# Designing a minibinder for an ArnR1-like winged helix-turn-helix protein

The target is an ArnR1-like winged helix-turn-helix domain-containing protein from Nitrosocosmicus.

Target sequence: MSGTSSFESDEESERKVRSIILAHLYMQKREKQDKVSFQEIEDIVSSMDQSYLKLDLGKLWNNSNLVKITDSNEFTITDEGMAEEEKRIKENRIID

Starting binder: SREEVEEILAELKAEDPEAYELALKARDEVRASPKAAEAKKVLSGYLKKGKANVPKYSDEVAGDFLVLIMYLFREVEEAENA

This is the structural model for those sequences.
Amino acid sequence: MSGTSSFESDEESERKVRSIILAHLYMQKREKQDKVSFQEIEDIVSSMDQSYLKLDLGKLWNNSNLVKITDSNEFTITDEGMAEEEKRIKENRIID
Amino acid sequence: SREEVEEILAELKAEDPEAYELALKARDEVRASPKAAEAKKVLSGYLKKGKANVPKYSDEVAGDFLVLIMYLFREVEEAENA
């Protein structure tokens, strides 16, 4: 625990993982590929800490209603998620 | 992997005993299912049960539960294709 500023670094890493996931789902939806596998999600965040993947998928699924999971166990972005990503792109922000 | 499933179950037990019990039932029922199609139906049902509990779950619990279900789907698919 000592020697690093985990406080800001952890929050920044979380936001980056959520942002990467949301951006990917947004792009896939625009390409009319509205179903994304869990493996694909893992692949796009594979260079980052796996513990953030669990937390950030939980946030996207649980509280933000930005992402949903189909009966075939695939991820899709919701209409609210599409709007949120468009807002982020216009504002050039890394937020959840 | 089966090790990753057990690790998440241990985390859930510490985080939320009710979510843990639901996840444990999911694991046991999936592994008791004789066919991949049946196992996938079981998992989809538990995913819906988990989603229904969203107001109760913290983000961490929701993520652990979701990823556990995804690992079990993978386990079923790998066994089907082995």

Every structure and every effect on binding described here comes from computation, not from experiment.

## L66F

Binder Leu66, in helix 4, packs against the target's Trp61, Ile69 and Phe75. How does an aromatic ring fare among these hydrophobic neighbors?

Prediction: The candidate ranks far lower than the starting design. Phe66 keeps those contacts and reaches target Leu57 too, but a broad, rigid ring may fit the space poorly.

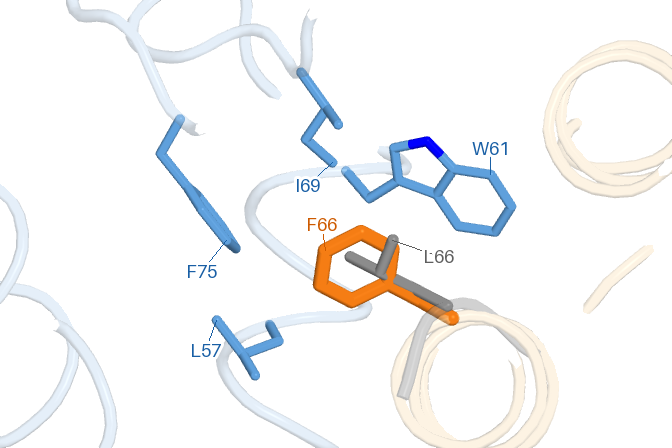
L66F beside target Leu57, Trp61, Ile69 and Phe75, with the old side chain gray, the new one orange and target residues blue. Dashes in these pictures mark polar contacts in a single prediction; the text follows the consensus of the predictions, so the two can differ.

## L47D

In binder helix 3, Leu47 rests on target Trp61 and Ile69. What happens when it becomes aspartate?

Prediction: The substitution is predicted to be severely damaging, and no reliable binding pose emerges. Aspartate probably gives up hydrophobic packing while placing a charge where it is poorly solvated. The starting design remains the current lead.

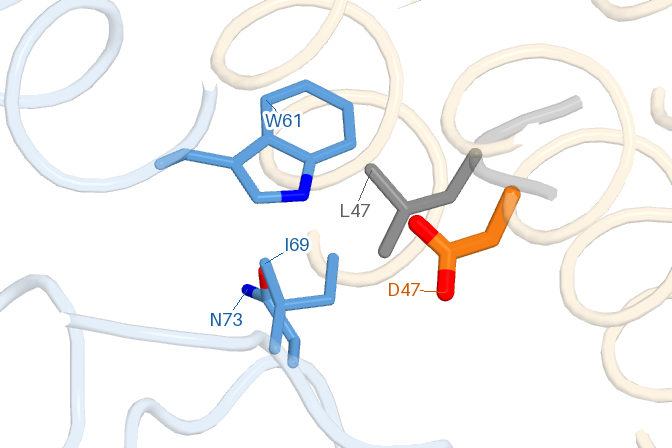
L47D with target Trp61, Ile69 and Asn73.

## E21K, D64E and L66M

Binder Glu21, in helix 2, has no consistent target contact. Asp64, in helix 4, lies against target Lys54, and Leu66 meets Trp61, Ile69 and Phe75. What does changing all three do?

Prediction: Predicted affinity increases, and this candidate becomes the current lead. Lys21 still has no regular partner, Glu64 stays against Lys54, and Met66 adds target Leu57 to its contacts. Flexible methionine may adapt where phenylalanine could not, but no single substitution can be credited.

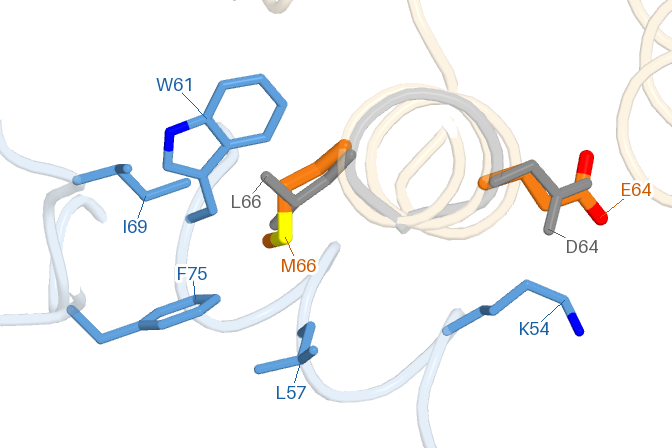
L66M and D64E with target Lys54, Leu57, Trp61, Ile69 and Phe75.

## V54S

Binder Val54, in helix 3, packs against target Trp61 and Asn62. How does a small polar side chain compare?

Prediction: Serine outperforms valine in silico and is carried forward. Ser54 hydrogen-bonds to target Asn62 through both backbone and side chain, while binder Asp59 gains contact with target Gly58. A hydroxyl seems to suit this polar loop residue better than valine's methyl groups do.

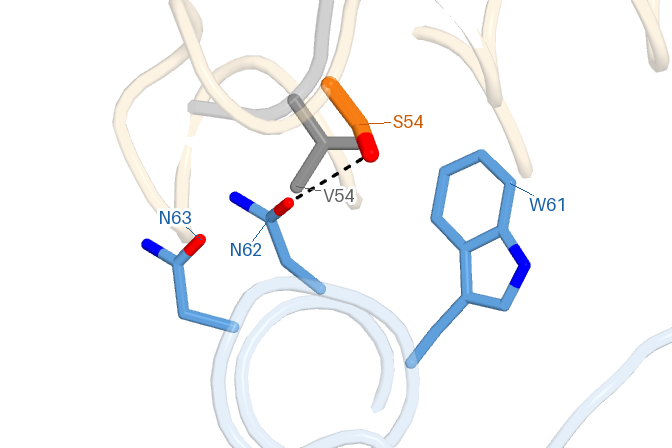
V54S near target Trp61, Asn62 and Asn63.

## V67I

Val67, in binder helix 4, touches target Phe38 and Lys54. What is the effect of one extra carbon?

Prediction: The candidate ranks lower than the current lead. Ile67 keeps both neighbors and adds target Leu57, so the contacts offer no obvious explanation. Crowding is one possibility.

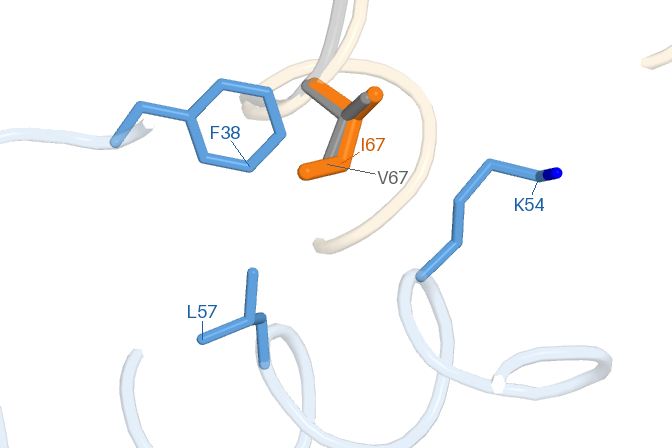
V67I with target Phe38, Lys54 and Leu57.

## E11R, P55M and Y57N

Binder Glu11, in helix 1, only grazes target Lys54, and Pro55, in helix 3, brushes Asn62 and Asn63. The backbone of binder loop residue Tyr57 hydrogen-bonds to target Asn62. How does the combination fare?

Prediction: It underperforms the current lead in silico. Arg11 brings a positive charge close to Lys54. Met55 gains a backbone hydrogen bond to Asn62, but Asn57 has no lasting contact. Binder Ser54 also loses its bonds to Asn62, and Ser44 its bond to target Asp71. Charge repulsion and the rearranged hydrogen bonds could both contribute.

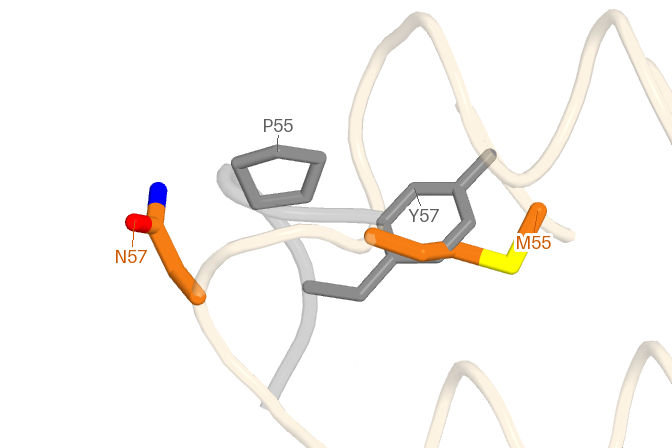
P55M and Y57N, with the old binder laid onto the new pose and no target residue near enough to draw.

## Y57E, A62V and M66I

Alongside Tyr57 and its backbone bond to target Asn62, this candidate alters two binder residues in helix 4. Ala62 sits against target Trp61 and Asn62, and Met66 against Leu57, Trp61, Ile69 and Phe75. What do a new acid and two beta-branched side chains do?

Prediction: Predicted affinity decreases sharply. Glu57 hardly reaches Asn62, and Ile66 loses Leu57 and Phe75, although Val62 gains target Gly58 and binder Glu11 forms a salt bridge with Lys54. Branching near the backbone may hinder packing here, but the three effects cannot be separated.

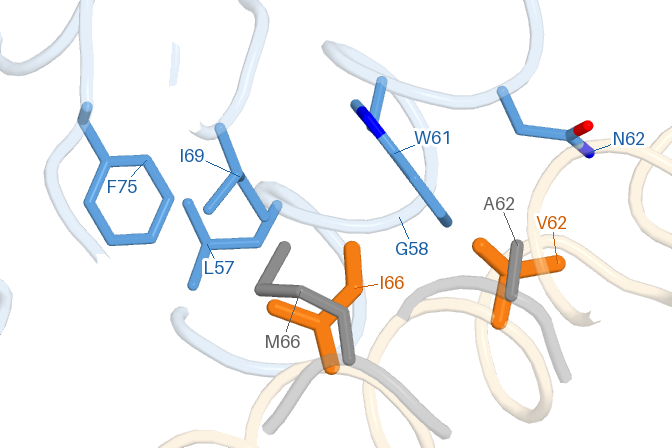
M66I and A62V with target Leu57, Gly58, Trp61, Asn62, Ile69 and Phe75.

## F73L

Phe73, in binder helix 4, leans on the target's Asn73, a strand residue that happens to share its number. What follows from swapping the ring for leucine?

Prediction: The substitution is predicted to be advantageous and joins the current lead. Leu73 makes only glancing contact with Asn73, and binder Met70 no longer touches it. Instead, the backbone of binder Lys40 hydrogen-bonds to that asparagine. Removing the ring may let a polar residue find a more suitable partner.

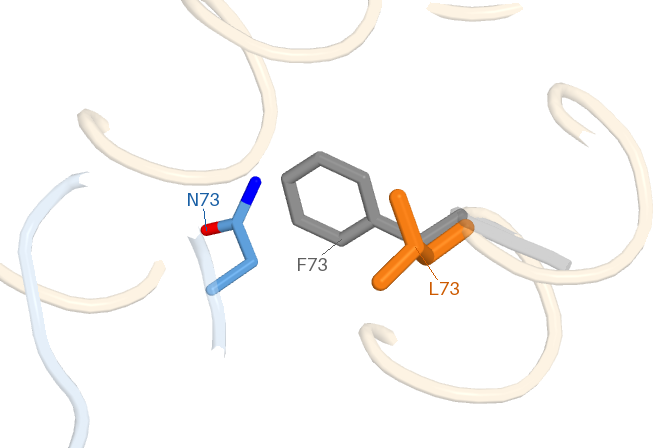
F73L beside target Asn73.

## E11H

Binder Glu11 lies just within reach of target Lys54. Does replacing it with histidine matter?

Prediction: The candidate ranks about level with the current lead, which stays unchanged. His11 makes no consistent contact, and binder Ser44 loses its hydrogen bond to the backbone of target Asp71. Neither that bond nor Glu11's charge appears essential.

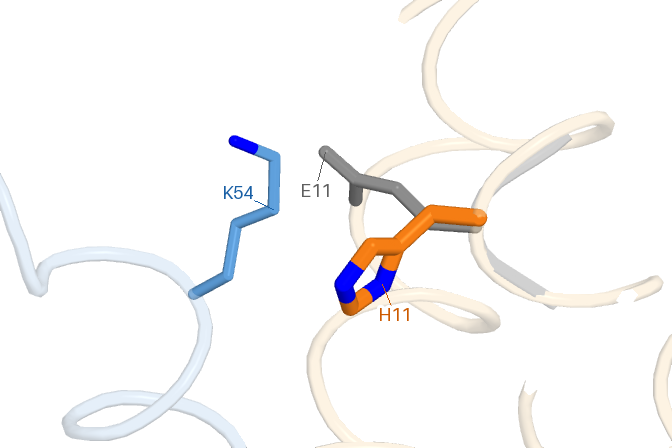
E11H near target Lys54.

## K40A, Y57A and D59S

Binder Lys40, in helix 3, and Tyr57 make backbone hydrogen bonds to target Asn73 and Asn62, respectively. Asp59, in helix 4, lies against target Gly58 and Lys59 and also bonds to Asn62. What if all three shrink?

Prediction: The candidate ranks far lower, and its placement on the target becomes uncertain. Alanine can still make backbone bonds, so the cause may be the loss of Asp59's carboxylate or of side chains that hold the backbone in shape. The individual contributions are unknown.

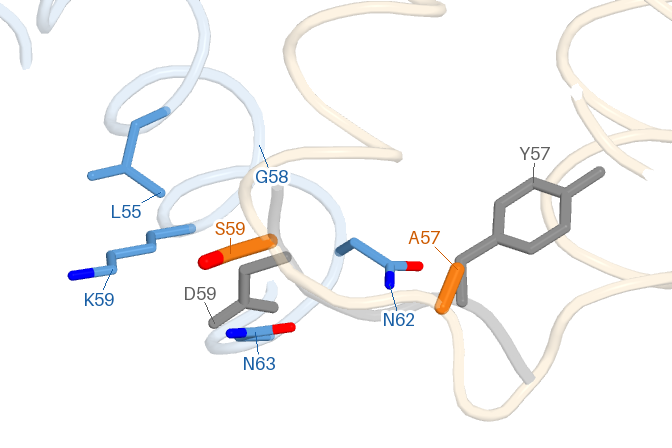
D59S and Y57A with target Leu55, Gly58, Lys59, Asn62 and Asn63.

## K40E, S54F and R74K

Binder Lys40 bonds through its backbone to target Asn73, and Ser54 bonds to Asn62. Arg74, in helix 4, packs against target Phe38, hydrogen-bonds to Gln39 and forms a salt bridge with Glu42. How do these three replacements perform together?

Prediction: They underperform by a wide margin in silico. Glu40 keeps the backbone bond, and Lys74 retains arginine's interactions. Phe54 packs against Trp61 and Asn62 without serine's hydrogen bonds. That loss is a plausible cause, consistent with V54S, though the other substitutions may share responsibility.

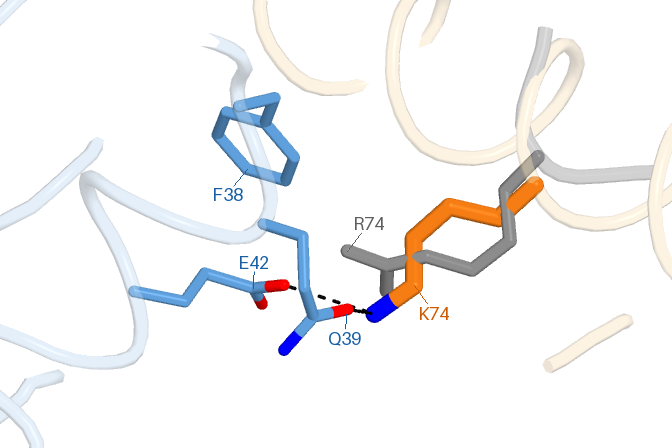
R74K with target Phe38, Gln39 and Glu42.

## R74N

Here only binder Arg74 changes, the residue linking target Phe38, Gln39 and Glu42. What does a shorter, neutral amide do in its place?

Prediction: Predicted affinity decreases steeply, and the model finds no dependable pose. Asparagine cannot form the salt bridge and probably lacks the reach to both cover Phe38 and bond to Gln39. The current lead keeps Arg74.

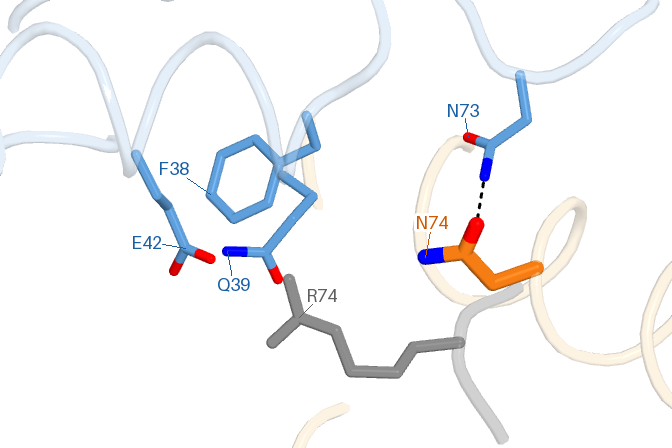
R74N with target Phe38, Gln39, Glu42 and Asn73.

## M66L

Binder Met66 contacts target Leu57, Trp61, Ile69 and Phe75. What happens when the original leucine returns?

Prediction: The reversal is predicted to be tolerated, with little change in rank, and Met66 stays. Leu66 loses Leu57 but keeps the other neighbors. That contact therefore seems dispensable, which casts doubt on methionine as the source of the earlier three-substitution gain.

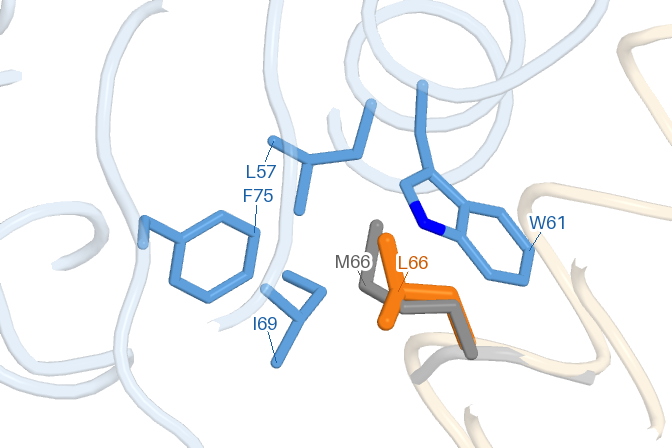
M66L among target Leu57, Trp61, Ile69 and Phe75.

## E64K

Binder Glu64 lies against target Lys54. What does reversing its charge do?

Prediction: Predicted affinity is essentially unchanged, and the current lead keeps Glu64. Lys64 still packs against Lys54. The contact may rely on the side chains' hydrocarbon portions, leaving their charged tips free to point into solvent.

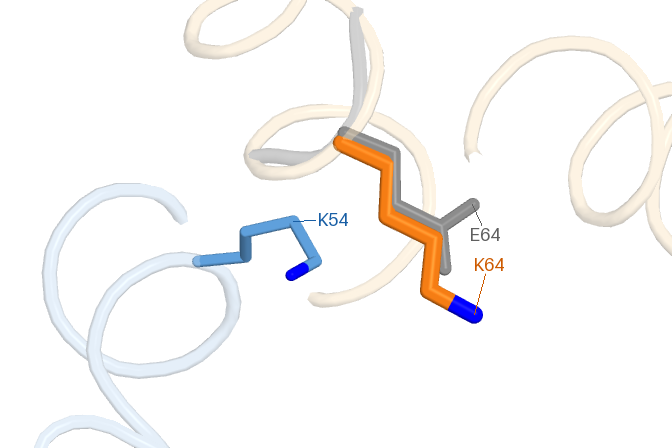
E64K beside target Lys54.

## M70E

Met70, in binder helix 4, covers target Phe38, Ile69 and Phe75. How does glutamate, similar in length but charged, compare?

Prediction: The substitution is predicted to be highly damaging. Glu70 keeps Phe38 and hydrogen-bonds to target Asn73, but loses Ile69 and Phe75. Binder Lys40 and Lys51 lose their bonds to target Asn73 and Asn62, and Tyr71 leaves Phe38. The new hydrogen bond apparently cannot repay the cost of putting a carboxylate on this hydrophobic surface.

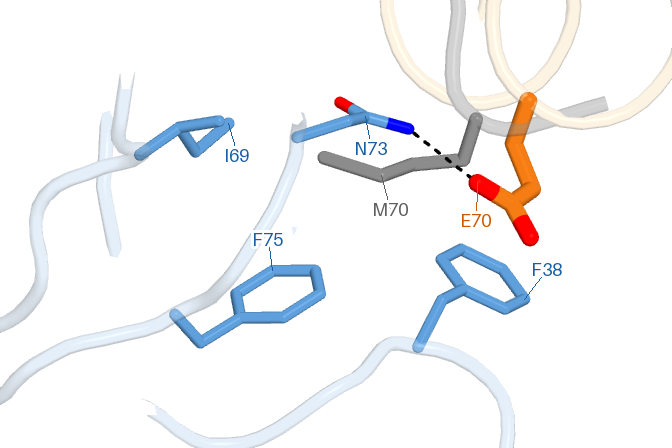
M70E with target Phe38, Ile69, Asn73 and Phe75.

## K48Y, G50L and M70Y

In binder helix 3, Lys48 forms a salt bridge with target Asp71, and Gly50 skims Trp61. Met70 rests on Phe38, Ile69 and Phe75. What comes of putting bulky side chains at all three sites?

Prediction: This candidate ranks far below the current lead. Leu50 packs against Trp61, and Tyr70 adds target Ser37 and Asn73, but Tyr48 has no stable partner. Hydrogen bonds from binder Lys40, Ser44 and Lys51 also disappear. The lost salt bridge, a shift caused by added bulk, or both could be responsible.

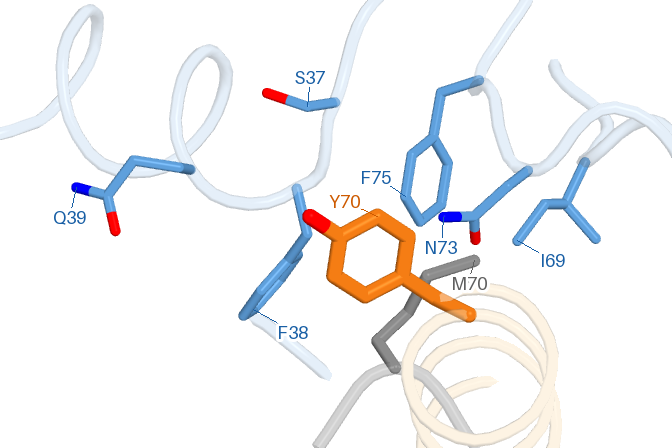
M70Y with target Ser37, Phe38, Gln39, Ile69, Asn73 and Phe75.

## E64M

Binder Glu64 packs against target Lys54. What if it becomes uncharged methionine?

Prediction: The two perform about equally in silico, so Glu64 remains. Met64 keeps the same contact. With acidic, basic and neutral side chains all ranking alike, charge seems to matter little here.

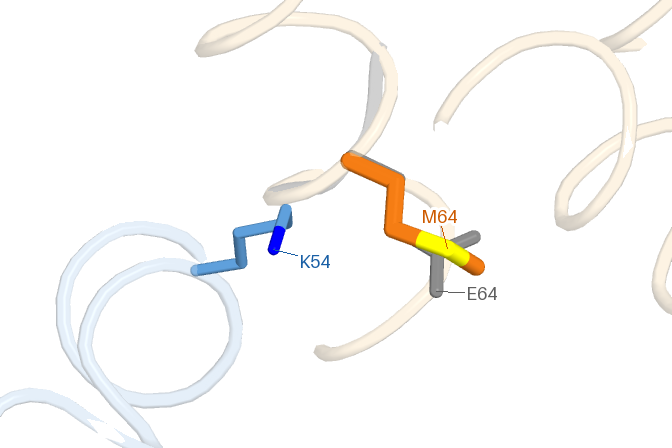
E64M beside target Lys54.

## The best design

The best design carries E21K, V54S, D64E, L66M and F73L. It ranks far higher than the starting binder, and its interface is predicted with confidence.

Final sequence: SREEVEEILAELKAEDPEAYKLALKARDEVRASPKAAEAKKVLSGYLKKGKANSPKYSDEVAGEFMVLIMYLLREVEEAENA

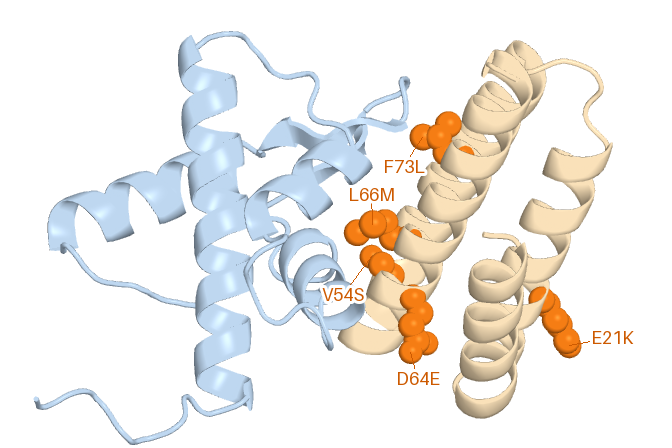
The whole final complex, with the target pale blue, the binder pale orange and side chains that differ from the start as orange spheres.

## What this target wants from a binder

The predictions favor a closely fitted hydrophobic center. Binder Leu47, methionine or leucine at 66, and Met70 together cover target Trp61, Ile69, Phe75 and Phe38, with Val67 alongside. Acids at 47 or 70 are strongly disfavored. Extra bulk also carries risk: Phe66 and Ile67 both add contacts yet lower predicted affinity.

Around that center, the predictions favor well-placed polar groups. Position 74 suits arginine, whose length and positive charge serve target Phe38, Gln39 and Glu42. Lysine keeps those contacts but appears only in a poorly ranked combination. Target Asn62 favors a small hydrogen-bonding residue such as serine at binder position 54. Beside target Asn73, leucine is preferred to phenylalanine at binder position 73, perhaps because it makes room for a backbone hydrogen bond.

Binder Lys48, Tyr57 and Asp59 are sensible to retain, although each was changed only alongside other residues. There is more freedom near target Lys54, where position 64 accepts glutamate, lysine or methionine and position 11 accepts histidine. Overall, the predictions favor preserving the hydrophobic fit and the Arg74 salt bridge while refining hydrogen bonds at the edges.